Interviewer: The target is a lamin tail domain-containing protein from Lentzea.

Target sequence: MTSSILLACLTAVMISAPAPGSSPIRVNEMAAGTTGFIELTNTGNAAVDIGGWVIRSCRNGRTTPLATFPLGTELPANAFFLVVGRDFTGTAERLLFAESIDPSGATLRNANGARIDGVGFTDNSPCREGTPSEQCAYSSLGRDSLSRDTDDNATDFTCQLTTPDQVNEMAPSSRRHLTET

Starting binder: MSIEIEEYELPIDIPNPDPTSRELADAAARALAAVGVDVPPDPWMMLDADPAAGRYLLRIVLDDGAIADVRIRRSIEDGRPVFTASIRITRPR

Co-folded model of the target and the binder:
């Protein structure tokens, strides 16, 4: 008589659940100045209510409000939302105005003030996640084409060609979705 | 219930022959005000810009849920830019 032992408990699929207070909304791309923008994207599969959410700039070791989303604003799955400087030109399906995009970086907070995402360029930046990102002089700063977020700005952001209201062009470097049997 | 549609066409003043997105949005808000439609403060919008053709479309969701589509067209008259706004208000129910 042979007994088979099933290891079903050892073959569980590990799917990263969102952390408490997290959201699929990402700061996906930014370019500084009066012609610049901060781009949000929704990496999830359902629309998110972003009403009352705030983008904040990160100058001098503190944050200040840059833009607040009107109540009732939704961001559909895989859609983009731009917050743009006063001299911005171009097409955007979802657009809010600021005066100028501060070059110091950005953080996104939900309606309750909880941090959702951010990018900073110095060790002291209140907008930094993990190691600071490089800063771009002549292009935009953006995530890869999958808008991945490892909570490490230096890993997640690179200087790249500006793609407002579009998927970023930088190819993903690697991705781990593991199923162990 | 029926969908109600209002349409207007009027000249608008935009001094810059190649307007920024802010200048277009401000002109659209002035055009809407001229036909009795108030734009909420700091609205978000859709903007489709074709500056080579001198054609712009702004779509603004109003406080009552109506959709304001403002088509701005640049033409040249006597060597000067002239802008016209075509407005379509679509009201649900």

Designer: All structures and binding effects here are computed, not measured.

Interviewer: Would the binder's Ala25Val variant bind better or worse than the starting design?

Designer: Far worse, by prediction. Ala25, in the first helix, rests against target Phe97, and with valine no reliable binding pose emerges. The branched side chain probably needs more room than this spot offers.

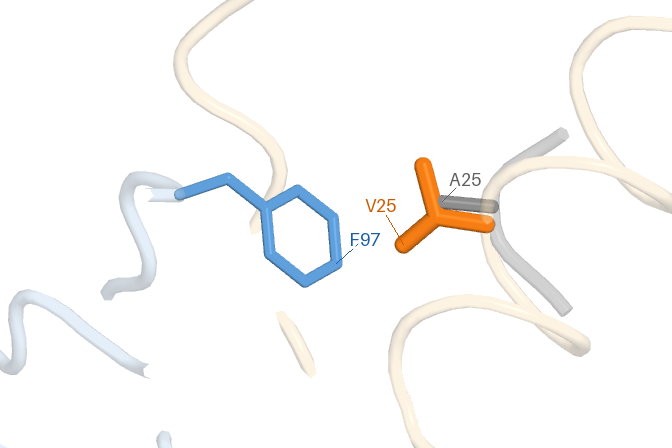
Ala25Val beside target Phe97, with the old side chain gray, the new one orange and target residues blue. Dashes in these pictures mark polar contacts in a single prediction; only those that persist from model to model count as bonds in the text.

Interviewer: Are Ser21Ala and Asp48Arg tolerated together?

Designer: Yes, and predicted affinity even improves. In the helix, Ala21 gives up serine's hydrogen bond to the target Phe88 backbone, but keeps the backbone-to-backbone bond and the packing against Phe88 and Phe97. On the second strand, Arg48 trades aspartate's hydrogen bond to target Thr91 for packing there and a salt bridge with Glu93. That charge pairing may help, though neither replacement is tested alone. This becomes the parent, the design that further trials build on.

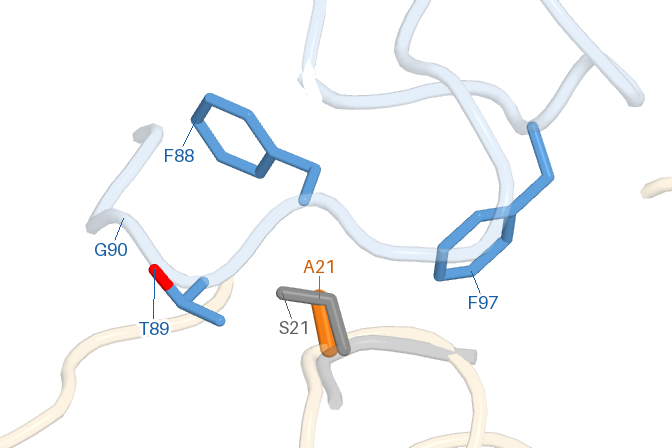
Ser21Ala with target Phe88, Thr89, Gly90 and Phe97.

Interviewer: Does Arg22Thr with Met46Ile bind more tightly than the parent?

Designer: No, far less tightly in the prediction. Helix residue Arg22 lies against target Arg86 and Phe97, and strand residue Met46 against Glu93. The variant has no dependable pose. Shorter, branched side chains may not reach these surfaces, but either replacement could be responsible.

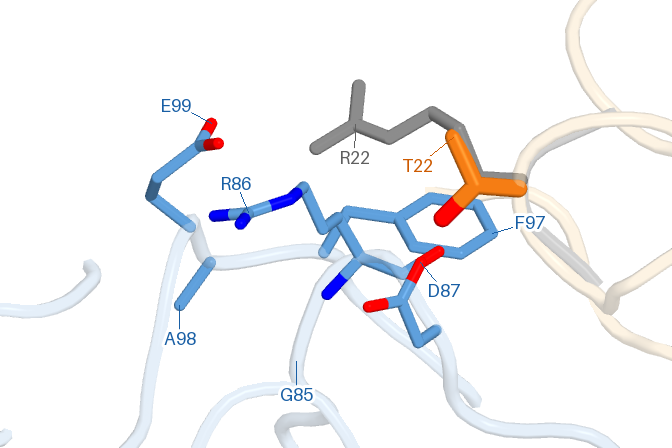
Arg22Thr, laid onto the parent's pose, near target Arg86 and Phe97.

Interviewer: Do Trp44Gly and Met45Leu weaken the interaction?

Designer: Yes, the modelled interaction is much weaker. The loop's Trp44 covers target Phe81, Arg94 and Leu96, whereas glycine makes no lasting contact. Leu45, on the strand, keeps methionine's backbone bond to target Leu95 and its packing on Leu95 and Phe97. Losing the large ring looks costly, but leucine may contribute too.

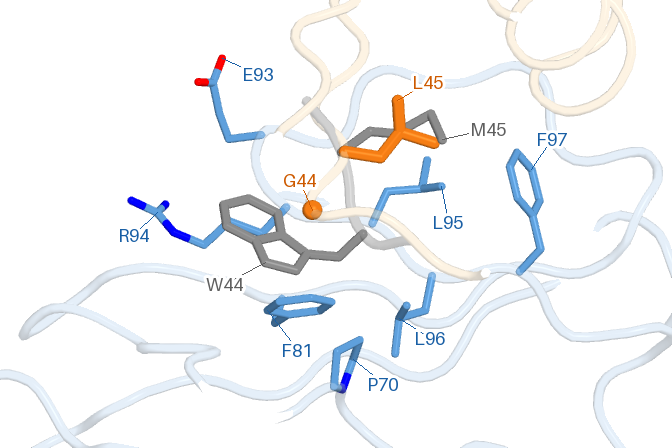
Trp44Gly and Met45Leu with target Phe81, Arg94, Leu95, Leu96 and Phe97.

Interviewer: Is Arg22Gln with Leu47Ala better or worse than the parent?

Designer: It is predicted to be far worse, and the binder shifts. Gln22 forms a backbone bond with target Arg86 but leaves Phe97. Strand residue 47 moves its backbone bond from target Ala92 to Leu95, while binder Ala49 takes over Ala92. Binder Trp44 loses target Phe81 and Arg94, and binder Ala21 stops packing on Phe88. The strand appears to slip out of register, and its new contacts don't seem to compensate.

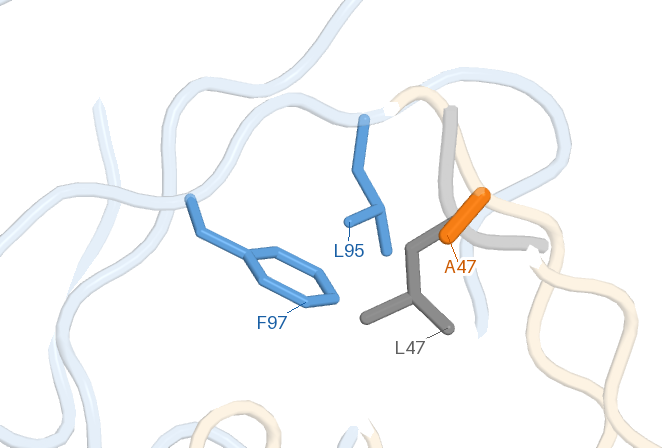
Leu47Ala near target Leu95 and Phe97, with the old binder laid onto the new pose.

Interviewer: Can the binder take Arg22Phe and Ala49Asn without losing affinity?

Designer: No, predicted affinity falls sharply. In the parent, Arg22 packs on target Arg86 and Phe97, and Ala49, further along the second strand, bonds to Thr91 through its backbone. The variant's placement is uncertain. A rigid ring may be a poor substitute for flexible arginine, though asparagine's share is unknown.

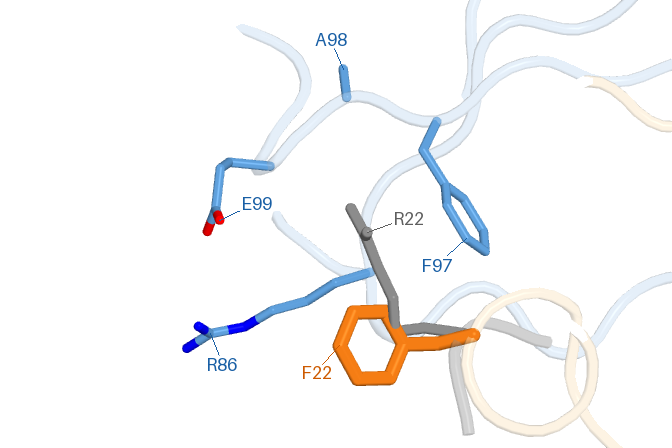
Arg22Phe with target Arg86, Phe97, Ala98 and Glu99.

Interviewer: Do Leu47Phe and Ala49Trp give tighter binding?

Designer: No, much looser binding is expected, with no convincing pose. The parent's Leu47 packs on target Leu95 and pairs its backbone with Ala92, close to Ala49's bond with Thr91. Adding both bulky rings may crowd this stretch.

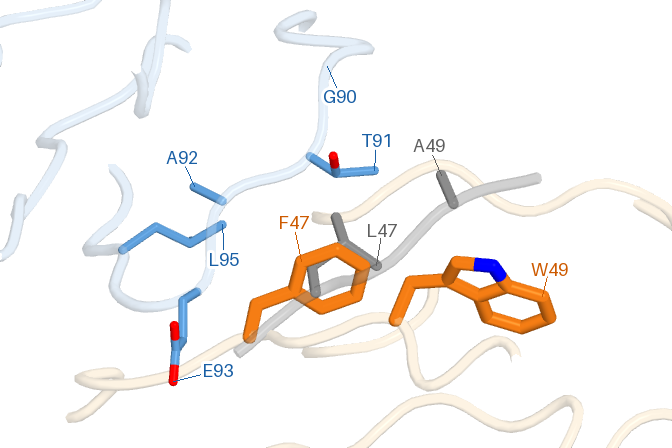
Leu47Phe and Ala49Trp with target Thr91, Ala92 and Leu95.

Interviewer: Does Met45Val with Leu47Glu weaken the interaction?

Designer: Yes, greatly, according to the prediction, and no clear pose remains. Both original side chains lie against target Leu95, and Met45 also reaches Phe97. Valine is shorter and glutamate brings charge to a greasy surface, so either could spoil the fit.

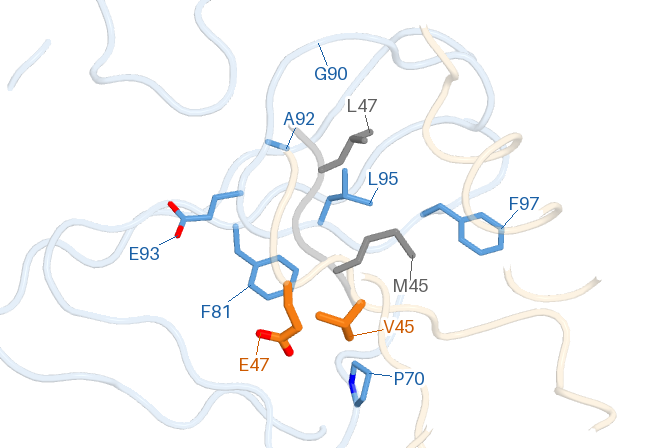
Met45Val and Leu47Glu with target Ala92, Leu95 and Phe97.

Interviewer: Would Trp44Arg alone bind better or worse?

Designer: Far worse than the parent, as computed. Arginine leaves tryptophan's site on target Phe81, Arg94 and Leu96, instead lying against Gly72 and Thr73 and hydrogen bonding to the Gly72 backbone. Binder Leu47 also loses target Leu95. A new polar bond apparently cannot replace broad aromatic packing.

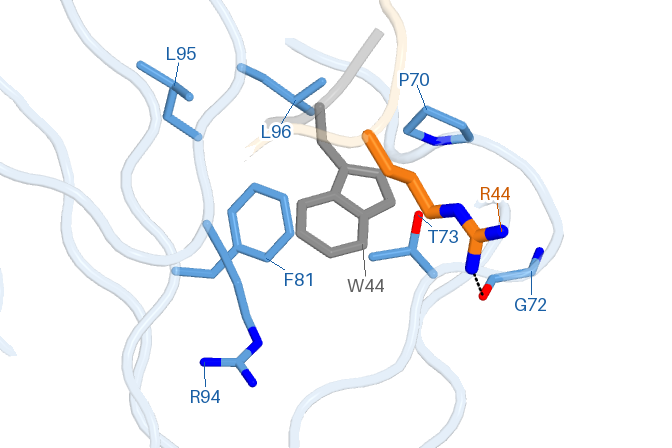
Trp44Arg with target Gly72, Thr73, Phe81, Arg94 and Leu96.

Interviewer: Is Met45Ala tolerated?

Designer: No, much of the predicted affinity is lost, and the binder finds no settled position. Alanine could in principle keep the backbone bond to target Leu95, so methionine's reach across Leu95 and Phe97 probably matters.

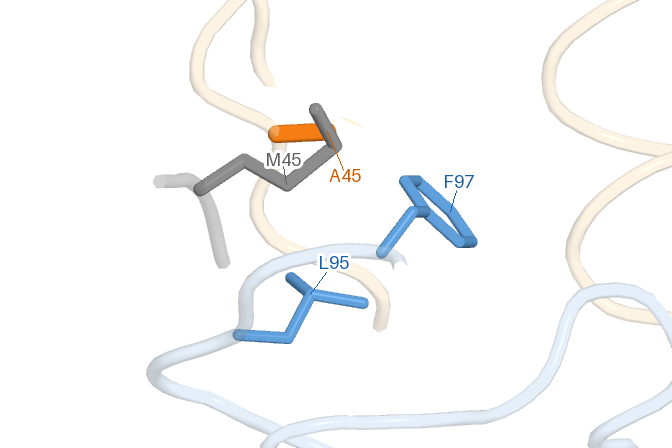
Met45Ala with target Leu95 and Phe97.

Interviewer: Does Met45Leu by itself bind more tightly?

Designer: No, it is modelled as binding far less tightly. Leucine keeps the backbone bond and packing with target Leu95 but misses Phe97. It does touch Phe97 when paired with Trp44Gly, so reach may be only part of the story. Methionine's flexible, unbranched shape may simply fit better.

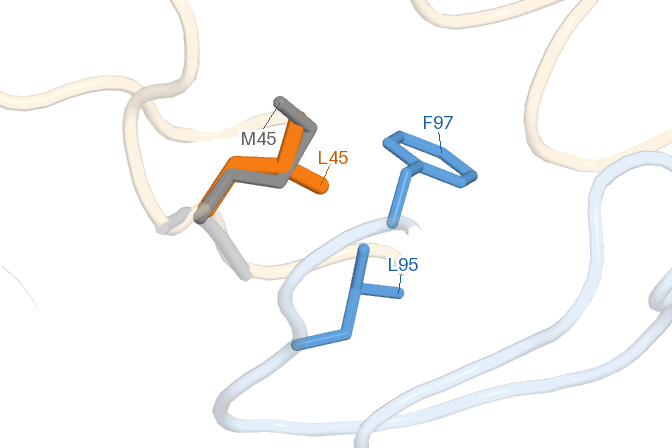
Met45Leu with target Leu95 and Phe97.

Interviewer: Do Arg22Val and Ala49Ile weaken the interaction?

Designer: Yes, the predicted weakening is large, with no trustworthy pose. Valine may be too short to span target Arg86 and Phe97 as arginine does, and isoleucine adds a branch beside the backbone bond to Thr91. Their effects can't be separated.

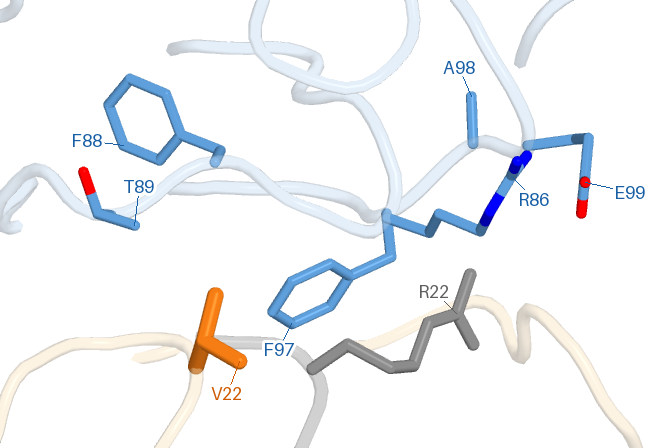
Arg22Val with target Arg86, Phe88 and Phe97.

Interviewer: Would Ala49Phe bind better or worse than the parent?

Designer: Better, the prediction says. Yet Phe49 only grazes target Thr91, and alanine's backbone bond there is gone. Binder Met45 also stops packing on target Leu95, and binder Arg48 on Thr91. The contacts don't explain the gain. This variant is the new parent.

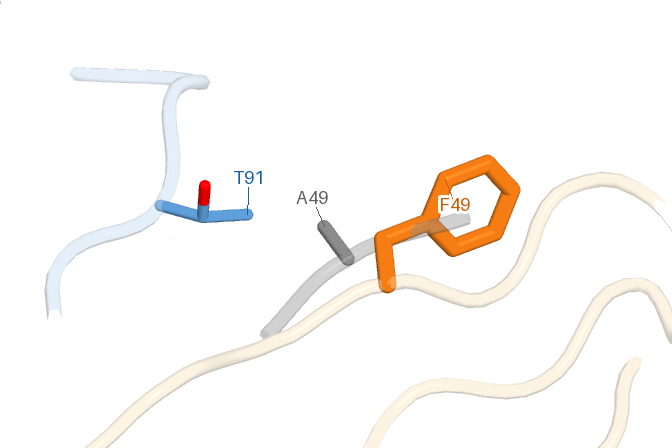
Ala49Phe beside target Thr91.

Interviewer: Is Met45Leu tolerated in this parent?

Designer: No, computed affinity drops steeply. Here Met45 bonds to the target Leu95 backbone and packs on Phe97, while the leucine variant yields no credible pose. Again, hydrophobic character alone seems insufficient.

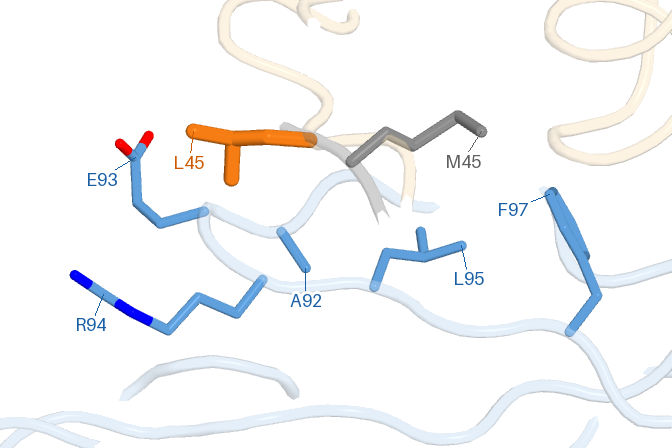
Met45Leu, laid onto the parent's pose, near target Leu95 and Phe97.

Interviewer: Does Asp42Asn with Pro43Tyr bind more tightly?

Designer: Yes, tighter binding is predicted. Both original loop residues only skim the target. Asn42 now hydrogen bonds to the target Thr68 backbone and packs on Pro70, while Tyr43 brushes Pro70, Leu96 and Phe97. Binder Thr20 gains contact with target Thr89, and binder Met45 regains Leu95. Asparagine's amide can donate a hydrogen bond where aspartate cannot, which may help, but neither replacement is isolated. The pair is carried forward.

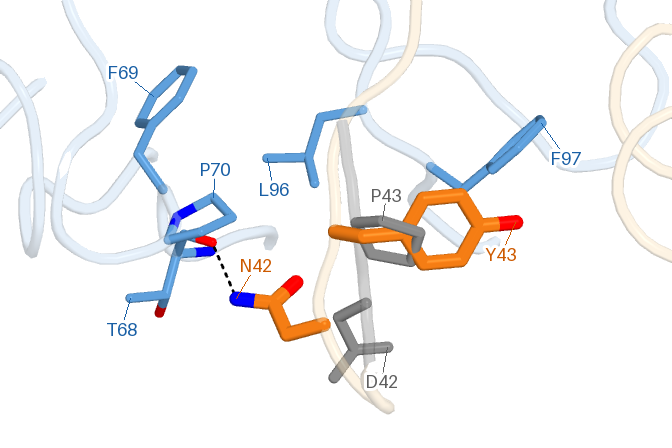
Asp42Asn and Pro43Tyr with target Thr68, Pro70, Leu96 and Phe97.

Interviewer: Do Arg22Lys and Met46Glu weaken the interaction?

Designer: Yes, severely in the model, leaving no well-defined pose. Lysine keeps the charge but lacks arginine's flat tip for packing by target Arg86 and Phe97. Glutamate puts a negative charge where Met46 meets target Glu93, so repulsion is also plausible.

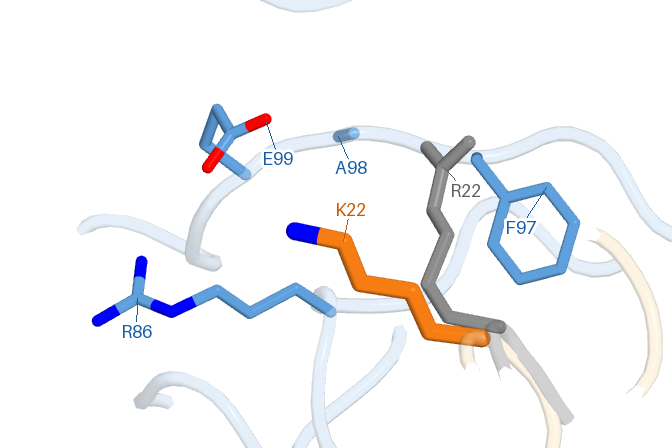
Arg22Lys, laid onto the parent's pose, near target Arg86 and Phe97.

Interviewer: Which design comes out best overall?

Designer: The one carrying Ser21Ala, Asp42Asn, Pro43Tyr, Asp48Arg and Ala49Phe. It is predicted to bind far better than the start, with a confidently modelled interface.

Final binder: MSIEIEEYELPIDIPNPDPTARELADAAARALAAVGVDVPPNYWMMLRFDPAAGRYLLRIVLDDGAIADVRIRRSIEDGRPVFTASIRITRPR

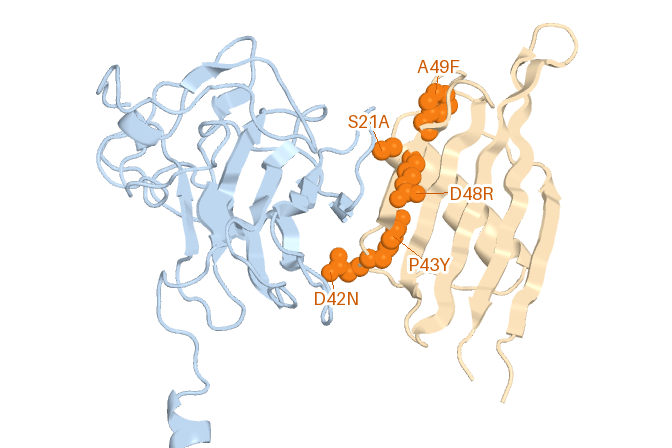
The whole final complex, with the target pale blue, the binder pale orange and side chains that differ from the start as orange spheres.

Interviewer: What does this target want from a binder?

Designer: The predictions favor a strand that pairs with the backbone of target Ala92 and Leu95, and a helix resting on Phe88 and Phe97. On the binder, they favor a broad aromatic Trp44 over target Phe81, Arg94 and Leu96, a flexible Met45 across Leu95 and Phe97, and a small Ala25 against Phe97.

Support for the binder's small Ala21, long Arg22, uncharged Met46 and hydrophobic Leu47 comes only from paired replacements. The same holds for Arg48 facing target Glu93, Asn42 reaching Thr68, and neighboring Tyr43. Phe49 is favored for reasons that remain unclear.

The predictions argue most clearly against enlarging Ala25, shortening or branching Met45, and giving up the ring of Trp44. More tentatively, they discourage replacing Arg22 or putting acidic side chains at binder positions 46 and 47.